# A nanobody against a Nocardiopsis RNA 2',3'-cyclic phosphodiesterase

The binder covered a surface of strands and loops on the RNA 2',3'-cyclic phosphodiesterase of Nocardiopsis, where exposed hydrophobic side chains lay among many arginines. All structures and outcomes described here were computed rather than measured.

Target sequence: MRLFIAVDPPEDVLDEVQAAVAGVRRNGDGLRWSGRRDWHITLHFLGEVGERRRPGLEAAFAAEAARHGAPHIAVRGAGTFPGDDTRAVVLWAGVEGGTAALGRLAGGLRRTARRCGERVERRPYVPHLTLARSRTPVDLADTRTALAGLATPFWHVEEIHLMESRPGAGEDRYRTVATWPLGPNWPGLHTRPRHSATPGSTSP

Starting nanobody: EVQLQASGGGLVQAGGSLRLSCAASRSLSDFIFMGWYRQAPGKQRELVASISSEGITSYPDSVKGRFAISRDNAENTVYLQMNSLKPEDTAVYYCNTLDELPSSFWGQGTQVTVSS

Backbone model:
Amino acid sequence: MRLFIAVDPPEDVLDEVQAAVAGVRRNGDGLRWSGRRDWHITLHFLGEVGERRRPGLEAAFAAEAARHGAPHIAVRGAGTFPGDDTRAVVLWAGVEGGTAALGRLAGGLRRTARRCGERVERRPYVPHLTLARSRTPVDLADTRTALAGLATPFWHVEEIHLMESRPGAGEDRYRTVATWPLGPNWPGLHTRPRHSATPGSTSP
Amino acid sequence: EVQLQASGGGLVQAGGSLRLSCAASRSLSDFIFMGWYRQAPGKQRELVASISSEGITSYPDSVKGRFAISRDNAENTVYLQMNSLKPEDTAVYYCNTLDELPSSFWGQGTQVTVSS
Repeated sequence: MRLFIAVDPPEDVLDEVQAAVAGVRRNGDGLRWSGRRDWHITLHFLGEVGERRRPGLEAAFAAEAARHGAPHIAVRGAGTFPGDDTRAVVLWAGVEGGTAALGRLAGGLRRTARRCGERVERRPYVPHLTLARSRTPVDLADTRTALAGLATPFWHVEEIHLMESRPGAGEDRYRTVATWPLGPNWPGLHTRPRHSATPGSTSP
Repeated sequence: EVQLQASGGGLVQAGGSLRLSCAASRSLSDFIFMGWYRQAPGKQRELVASISSEGITSYPDSVKGRFAISRDNAENTVYLQMNSLKPEDTAVYYCNTLDELPSSFWGQGTQVTVSS
């Protein structure tokens, strides 16, 4: 299974993102726009994970999640990958607020994966919400600029999701496999684990 | 960690050809975008070739018909064939990939010098 760990924004945040996207999206613009049900903020990408390894990984990630308080974040502005917005293949919405806490959570999940024997990329964590993709580089400068004013309500990230990526599966592109609560918002205190690893599956 | 190793640069006479190689430490099927960029002194880095996971290629007009990007999935390598080279093609060439996250990975540059 191709797996990743992500944040799902709440409905009021998704409403603001949807309104902003509706203002810039055009038929025939050459973009493959993500649907609202597919919008997420990735924390860590695992890649291909065998079924035999999954329960051990899920238990370790559940324990790591419980060590982090809920980051307080909002979706803000837009950018591209690569960074030259005149020749880009991804349009994304940015993240503001508690990005240091979100980065520590992503880093903790990355280190947990490495301790469990997973291959781990070394790179800066850039939190974002993918809005659209292109198979060839396109000029996204006007679209990115039109989204520069995107600003959603803040929310507390109270849980994270293990997701399956199923490219080409249409409306079943992303499937929740497990959901883990984050811990209380304790600044720098040690939190004793209070619960066993969750069995870690959630049916779509 | 993704490592990209670019090679094949050098000195060539105008009208000549070079082939650049970019070897990846992961399967190329993990990337949604693979591209070659170049940067001449005092200029911005520019995209000169790209290839998608489906094999769709794209080129700016300045190199179209002269440059060809290709890949070898068995060798995890992306190539840039550069033909009919001009002094204006003199630059440091970089390979870049994006995965599905996406995350961007850059190789080391390789110098291409085209003499008149």

Numbering runs sequentially along each chain, without an antibody scheme. Each variant was built on, and compared with, the best design so far, called the working design.

## S103D+F105I

The S103D+F105I variant's predicted affinity decreased sharply, and no reliable pose emerged. In CDR3, S103 had hydrogen-bonded to target R123, while F105 lay against target E121 and R123. Removing the ring or bringing an acid near E121 may have hurt.

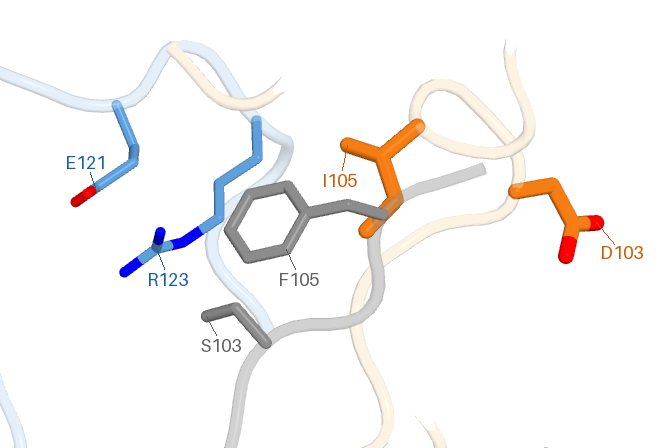
S103D+F105I laid onto the earlier pose near target E121 and R123, with old side chains gray, new ones orange and target residues blue. Here and below, any dashes link polar atoms that lie close in one sampled model; the text goes by what most predictions agree on, which may be fewer bonds.

## S50G+S103L

Modeling suggested that, upon S50G+S103L, the binder lost much of its affinity and had no dependable pose. Glycine removed the CDR2 side chain resting on target P137, and leucine could not reproduce serine's hydrogen bond to target R123. Either could have mattered.

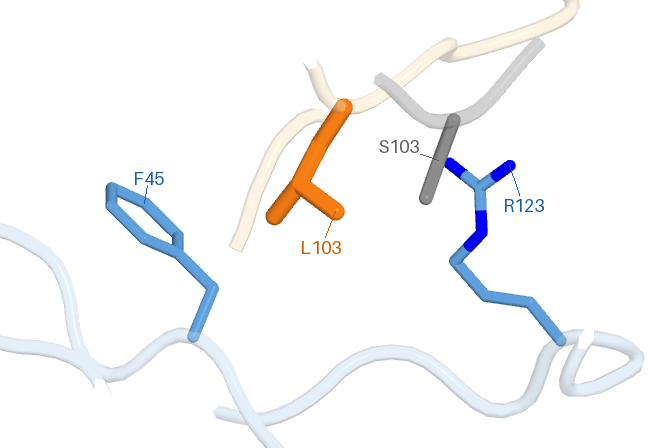
S103L near target F45 and R123.

## S58Y

Predicted affinity following S58Y turned out essentially unchanged, so the working design stayed. In CDR2, serine had touched only target T136, whereas tyrosine also reached P137 and R87, hydrogen-bonding to the latter. Losses elsewhere, including binder S103's hydrogen bond, may have offset this.

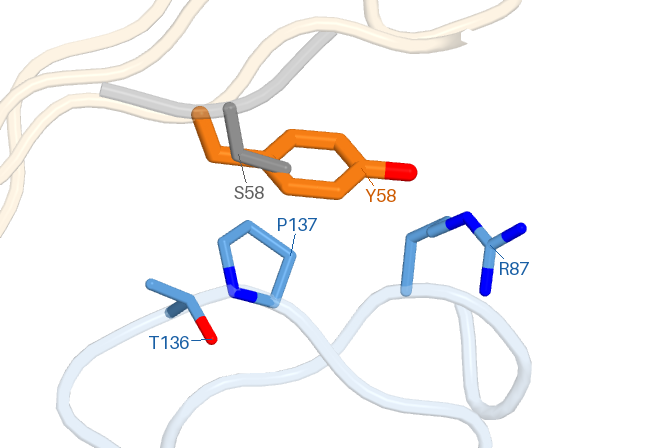
S58Y with target R87, T136 and P137.

## E54Y+P102M

The E54Y+P102M variant's computed affinity fell steeply, leaving no credible pose. Tyrosine removed CDR2's salt bridge to target R135. Methionine replaced a rigid CDR3 proline seated against target F81, V90 and H128, so both charge pairing and loop shape may have suffered.

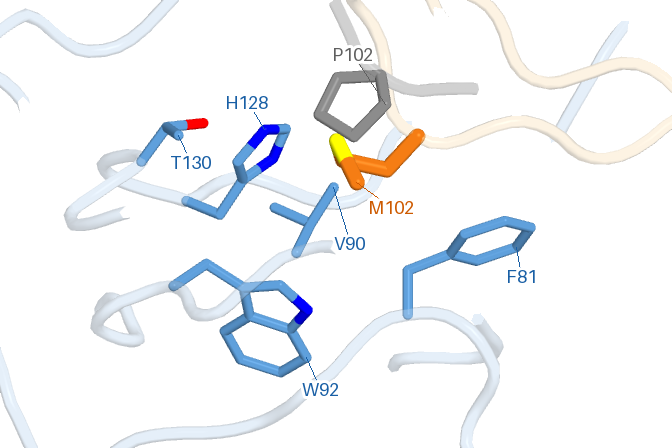
P102M among target F81, V90, W92, H128 and T130.

## S58I

Modeling suggested that S58I cost the binder much of its affinity, and its placement became uncertain. Isoleucine branches close to the backbone and perhaps fitted poorly beside target T136, where both small serine and flat tyrosine had been accommodated.

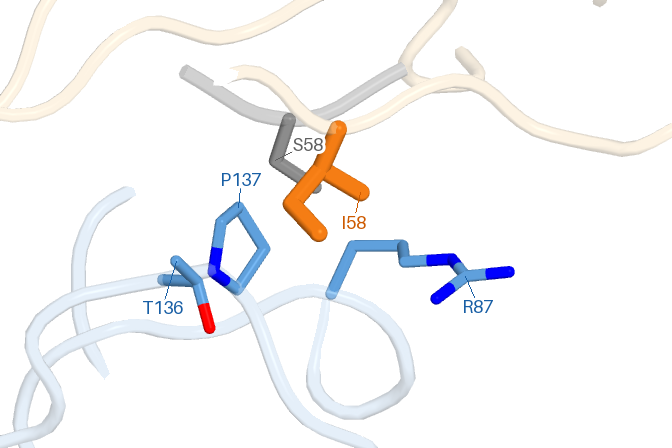
S58I near target R87, T136 and P137.

## D30M+M34L+S52N+I56V

Predicted affinity following D30M+M34L+S52N+I56V was higher, and this became the working design. In CDR1, D30M gave up a salt bridge to target R2, while position 34 made no lasting contact before or after. In CDR2, S52 had only grazed target R135, but asparagine hydrogen-bonded to its backbone, and V56 rested on R135 as isoleucine had. The new bond was a plausible contributor, although no replacement was tested alone.

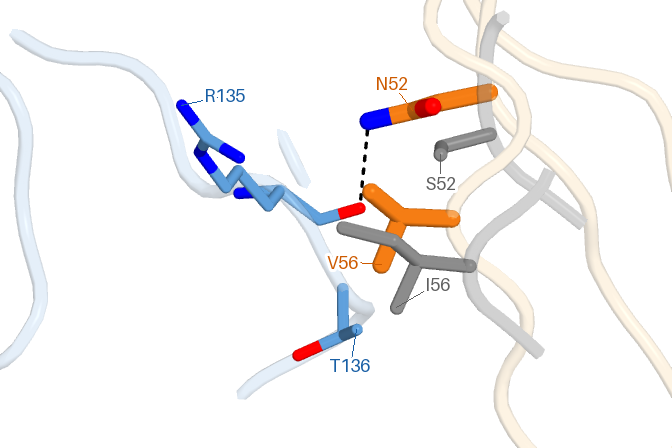
I56V and S52N beside target R135 and T136.

## P102L

The P102L variant's predicted affinity was maintained, and it was not adopted. The binder's proline, by now against target F81 and V126, gave way to a leucine touching V90, W92 and H128. One largely hydrophobic contact patch seemed to have been traded for another.

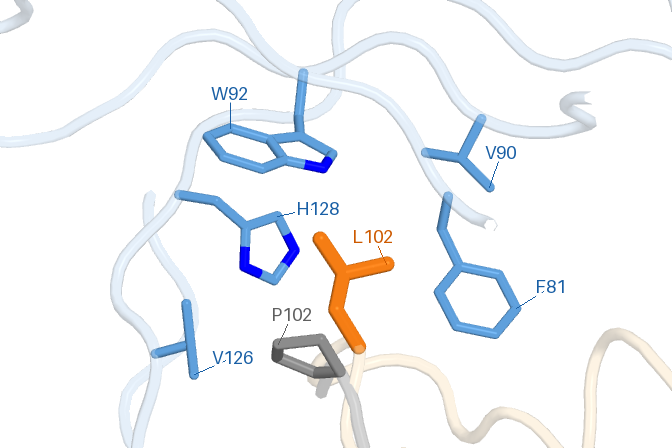
P102L among target F81, V90, W92, V126 and H128.

## N52Y

Modeling suggested a large loss of affinity upon N52Y, with no trustworthy pose. Tyrosine removed the amide that bonded to the backbone of target R135, and its ring was probably too bulky for so close an approach.

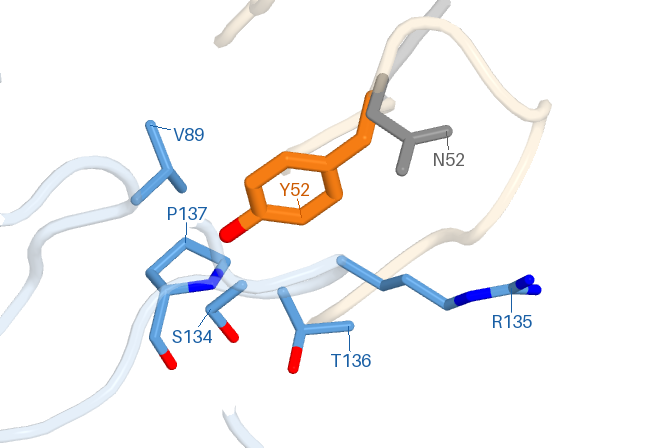
N52Y laid onto the earlier pose near target V89, S134, R135, T136 and P137.

## N52D

Predicted affinity following N52D turned out far lower. Aspartate barely reached target R135, and binder L98 lost contact with target P82. Aspartate matches asparagine in size but cannot donate a hydrogen bond, which suggested that a donor mattered more here than a charge complementary to arginine.

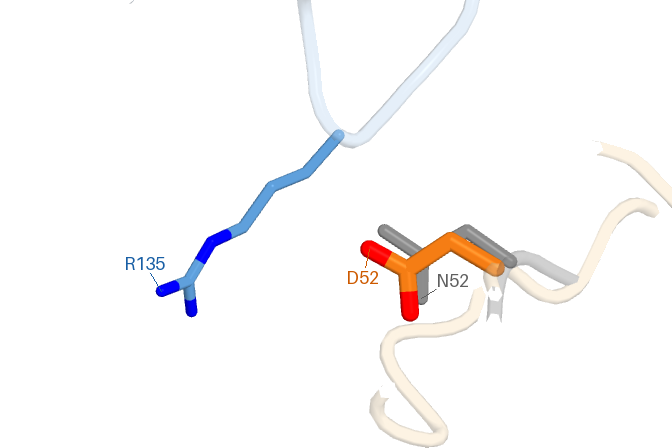
N52D beside target R135.

## D99G+P102I

The D99G+P102I variant's modeled affinity decreased. Glycine abolished CDR3's salt bridge to target R123, and isoleucine did not keep proline's contacts with target F81 and V126. Neither new residue engaged the target steadily, and both may have loosened the loop.

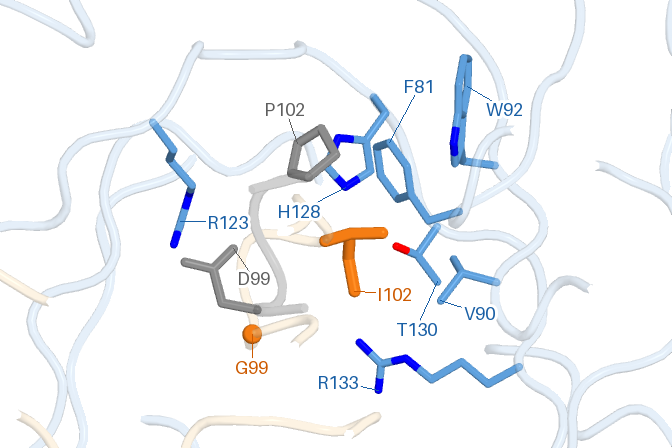
D99G+P102I near target F81, V90, R123 and H128.

## S50K+S58Q+E100N+P102Y

Modeling suggested that, upon S50K+S58Q+E100N+P102Y, affinity dropped greatly, and no convincing pose remained. The original residues had contacted target P137, T136, H128 and the F81/V126 patch, respectively. Lysine added positive charge near an arginine-rich surface and tyrosine added bulk, but the effects could not be separated.

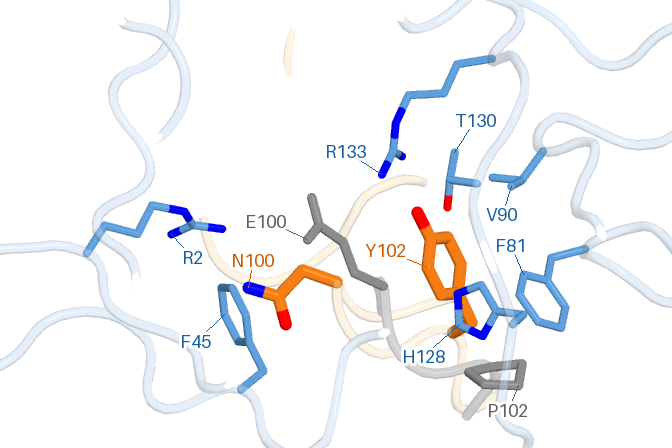
E100N and P102Y laid onto the earlier pose near target R2, F81, H128 and R133.

## T57S+F105W

Predicted affinity following T57S+F105W was about the same, and the working design was kept. Serine lost threonine's faint contact with target T136, while tryptophan lay more fully against target R123 than phenylalanine had. Both positions seemed tolerant of conservative replacements.

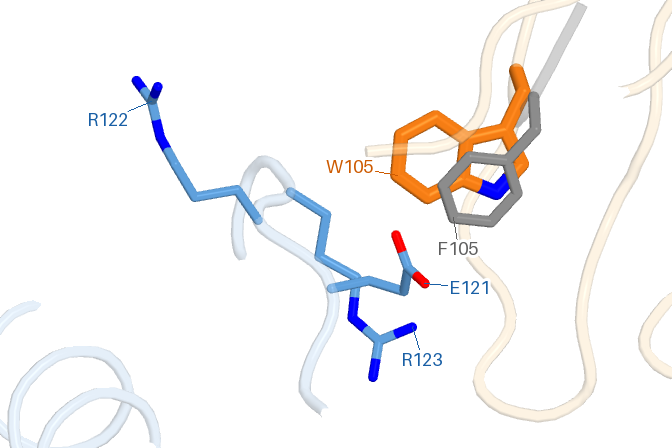
F105W beside target E121, R122 and R123.

## L98M

The L98M variant's predicted affinity decreased. In CDR3, methionine touched target F81 and P82 just as leucine had, so the contacts did not explain the loss. Its greater flexibility may have carried a cost.

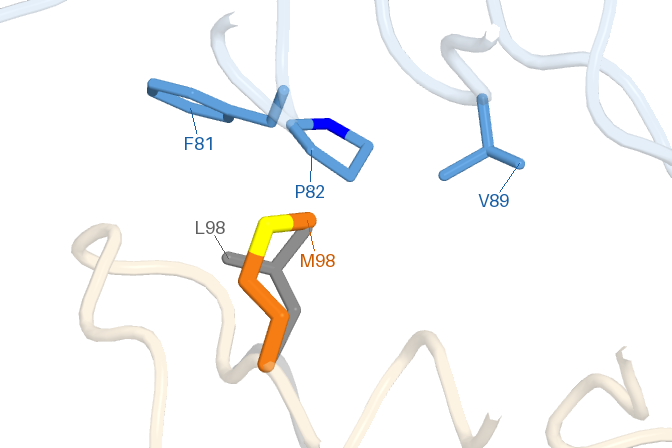
L98M with target F81, P82 and V89.

## R26Y+F33I+L101D+P102H

Modeling suggested that R26Y+F33I+L101D+P102H weakened binding severely, with no reliable pose. CDR1 gave up R26's salt bridge to target E121 and the F33 ring on target V89. In CDR3, polar residues replaced L101, which had touched target T42, F45 and R123, and P102, which had touched F81 and V126. Any of these could have contributed.

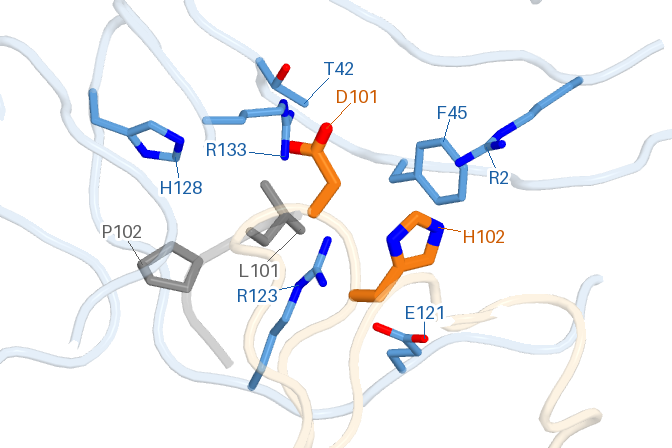
L101D and P102H near target T42, F45, R123 and H128.

## S58F

Predicted affinity following S58F turned out higher, making this the working design. Phenylalanine exchanged serine's contact with target T136 for packing against R87 and P137. Flat rings suit both arginine and proline, which may explain the contrast with isoleucine. Tyrosine had reached these residues without a net gain, so its hydroxyl apparently offered no advantage.

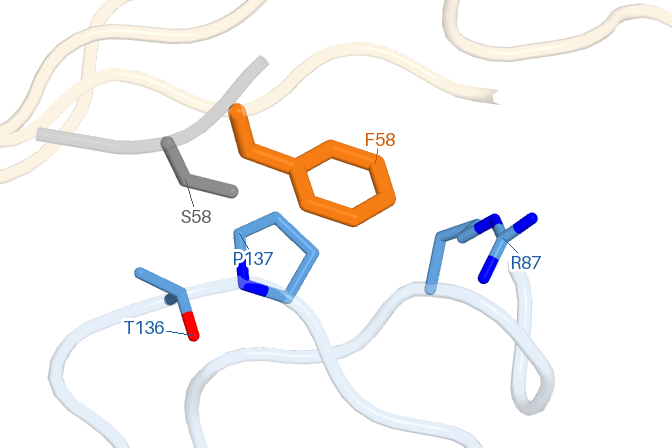
S58F with target R87, T136 and P137.

## S103N

The S103N variant's computed affinity decreased. The binder's serine had by now only brushed target R123 and P124, whereas asparagine pressed against R123. The closer contact brought no benefit, for reasons that remained unclear.

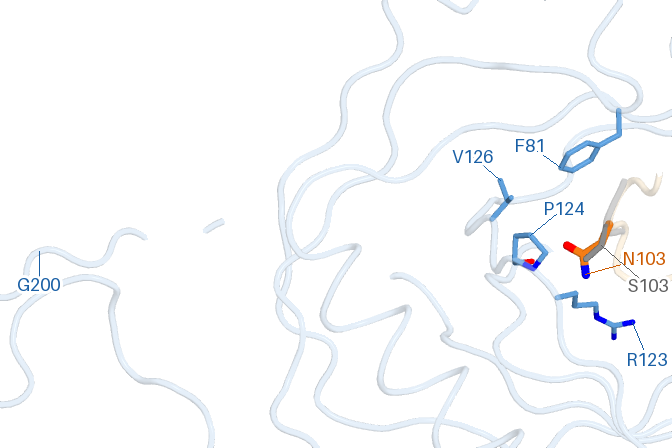
S103N near target F81, R123, P124 and V126.

## L101P+S103N

Modeling suggested that, upon L101P+S103N, the binder gained affinity, and this became the working design. The pose shifted: where L101 had touched target F45, proline sat on F81 and V126, while N103 only skimmed target R122 and R123. Binder F33 gained target R135 and binder L98 moved from F81 to V89, although D99 lost its salt bridge.

Because S103N alone had been unfavorable, the gain pointed to L101P, at least in this pairing. Consecutive prolines may have stiffened CDR3 into a shape suited to the hydrophobic patch.

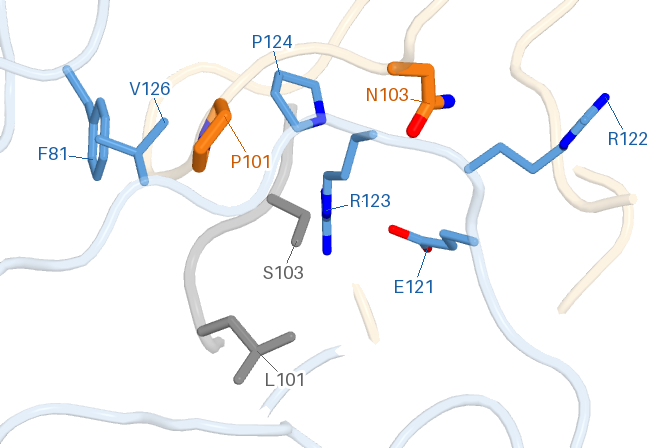
L101P+S103N with the old binder laid onto the new pose, near target F81, R122, R123 and V126.

## S50N+S104L

Predicted affinity following S50N+S104L was far lower. Both binder serines had made only glancing contacts, with target P137 and P124 respectively, whereas N50 packed against P137 and L104 against P82. The pose shifted, taking binder F33 off R135 and binder L98 off P82 and V89. The larger side chains may have displaced better contacts than they made.

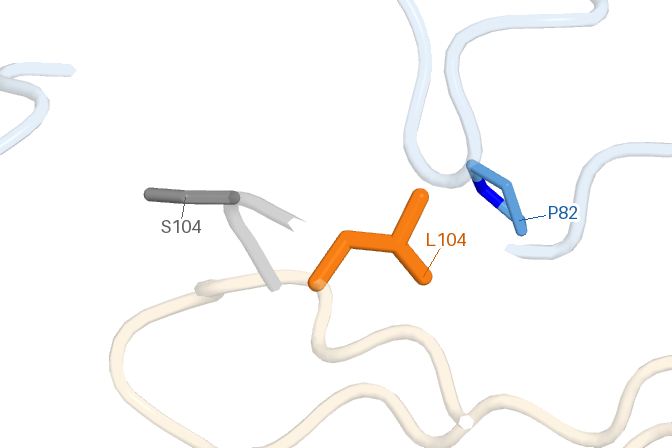
S104L beside target P82, with the old binder laid onto the new pose.

## The resulting design

The best design carried D30M+M34L+S52N+I56V+S58F+L101P+S103N. It was predicted to bind far better than the starting nanobody, with a confidently modeled interface.

Final sequence: EVQLQASGGGLVQAGGSLRLSCAASRSLSMFIFLGWYRQAPGKQRELVASINSEGVTFYPDSVKGRFAISRDNAENTVYLQMNSLKPEDTAVYYCNTLDEPPNSFWGQGTQVTVSS

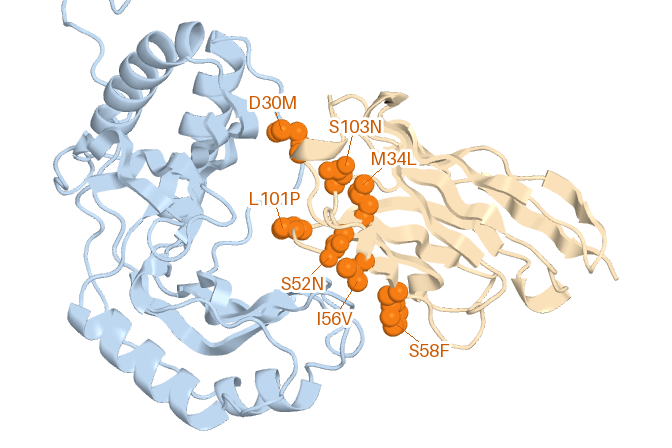
The whole final complex, with the target pale blue, the binder pale orange and side chains differing from the start as orange spheres.

## What this target wants from a binder

The predictions favored hydrophobic packing on target F81, P82, V89 and V126, supplied by binder F33, L98 and P101. Leucine was preferred to methionine at 98, and proline at 101 helped alongside N103. At the target's R135–P137 loop, they favored a compact hydrogen-bond donor at binder position 52 and phenylalanine at 58, lying against target R87 and P137.

Charge pairs completed the final modeled interface, with binder E1, R26, E54 and E100 meeting target R122, E121, R135 and R123, respectively, though none was tested alone.

The predictions argued against aspartate or tyrosine at 52, isoleucine at 58, and enlarging 50 and 104 together. On this surface, extra contacts did not reliably help, and each replacement had to be weighed against the packing it disturbed.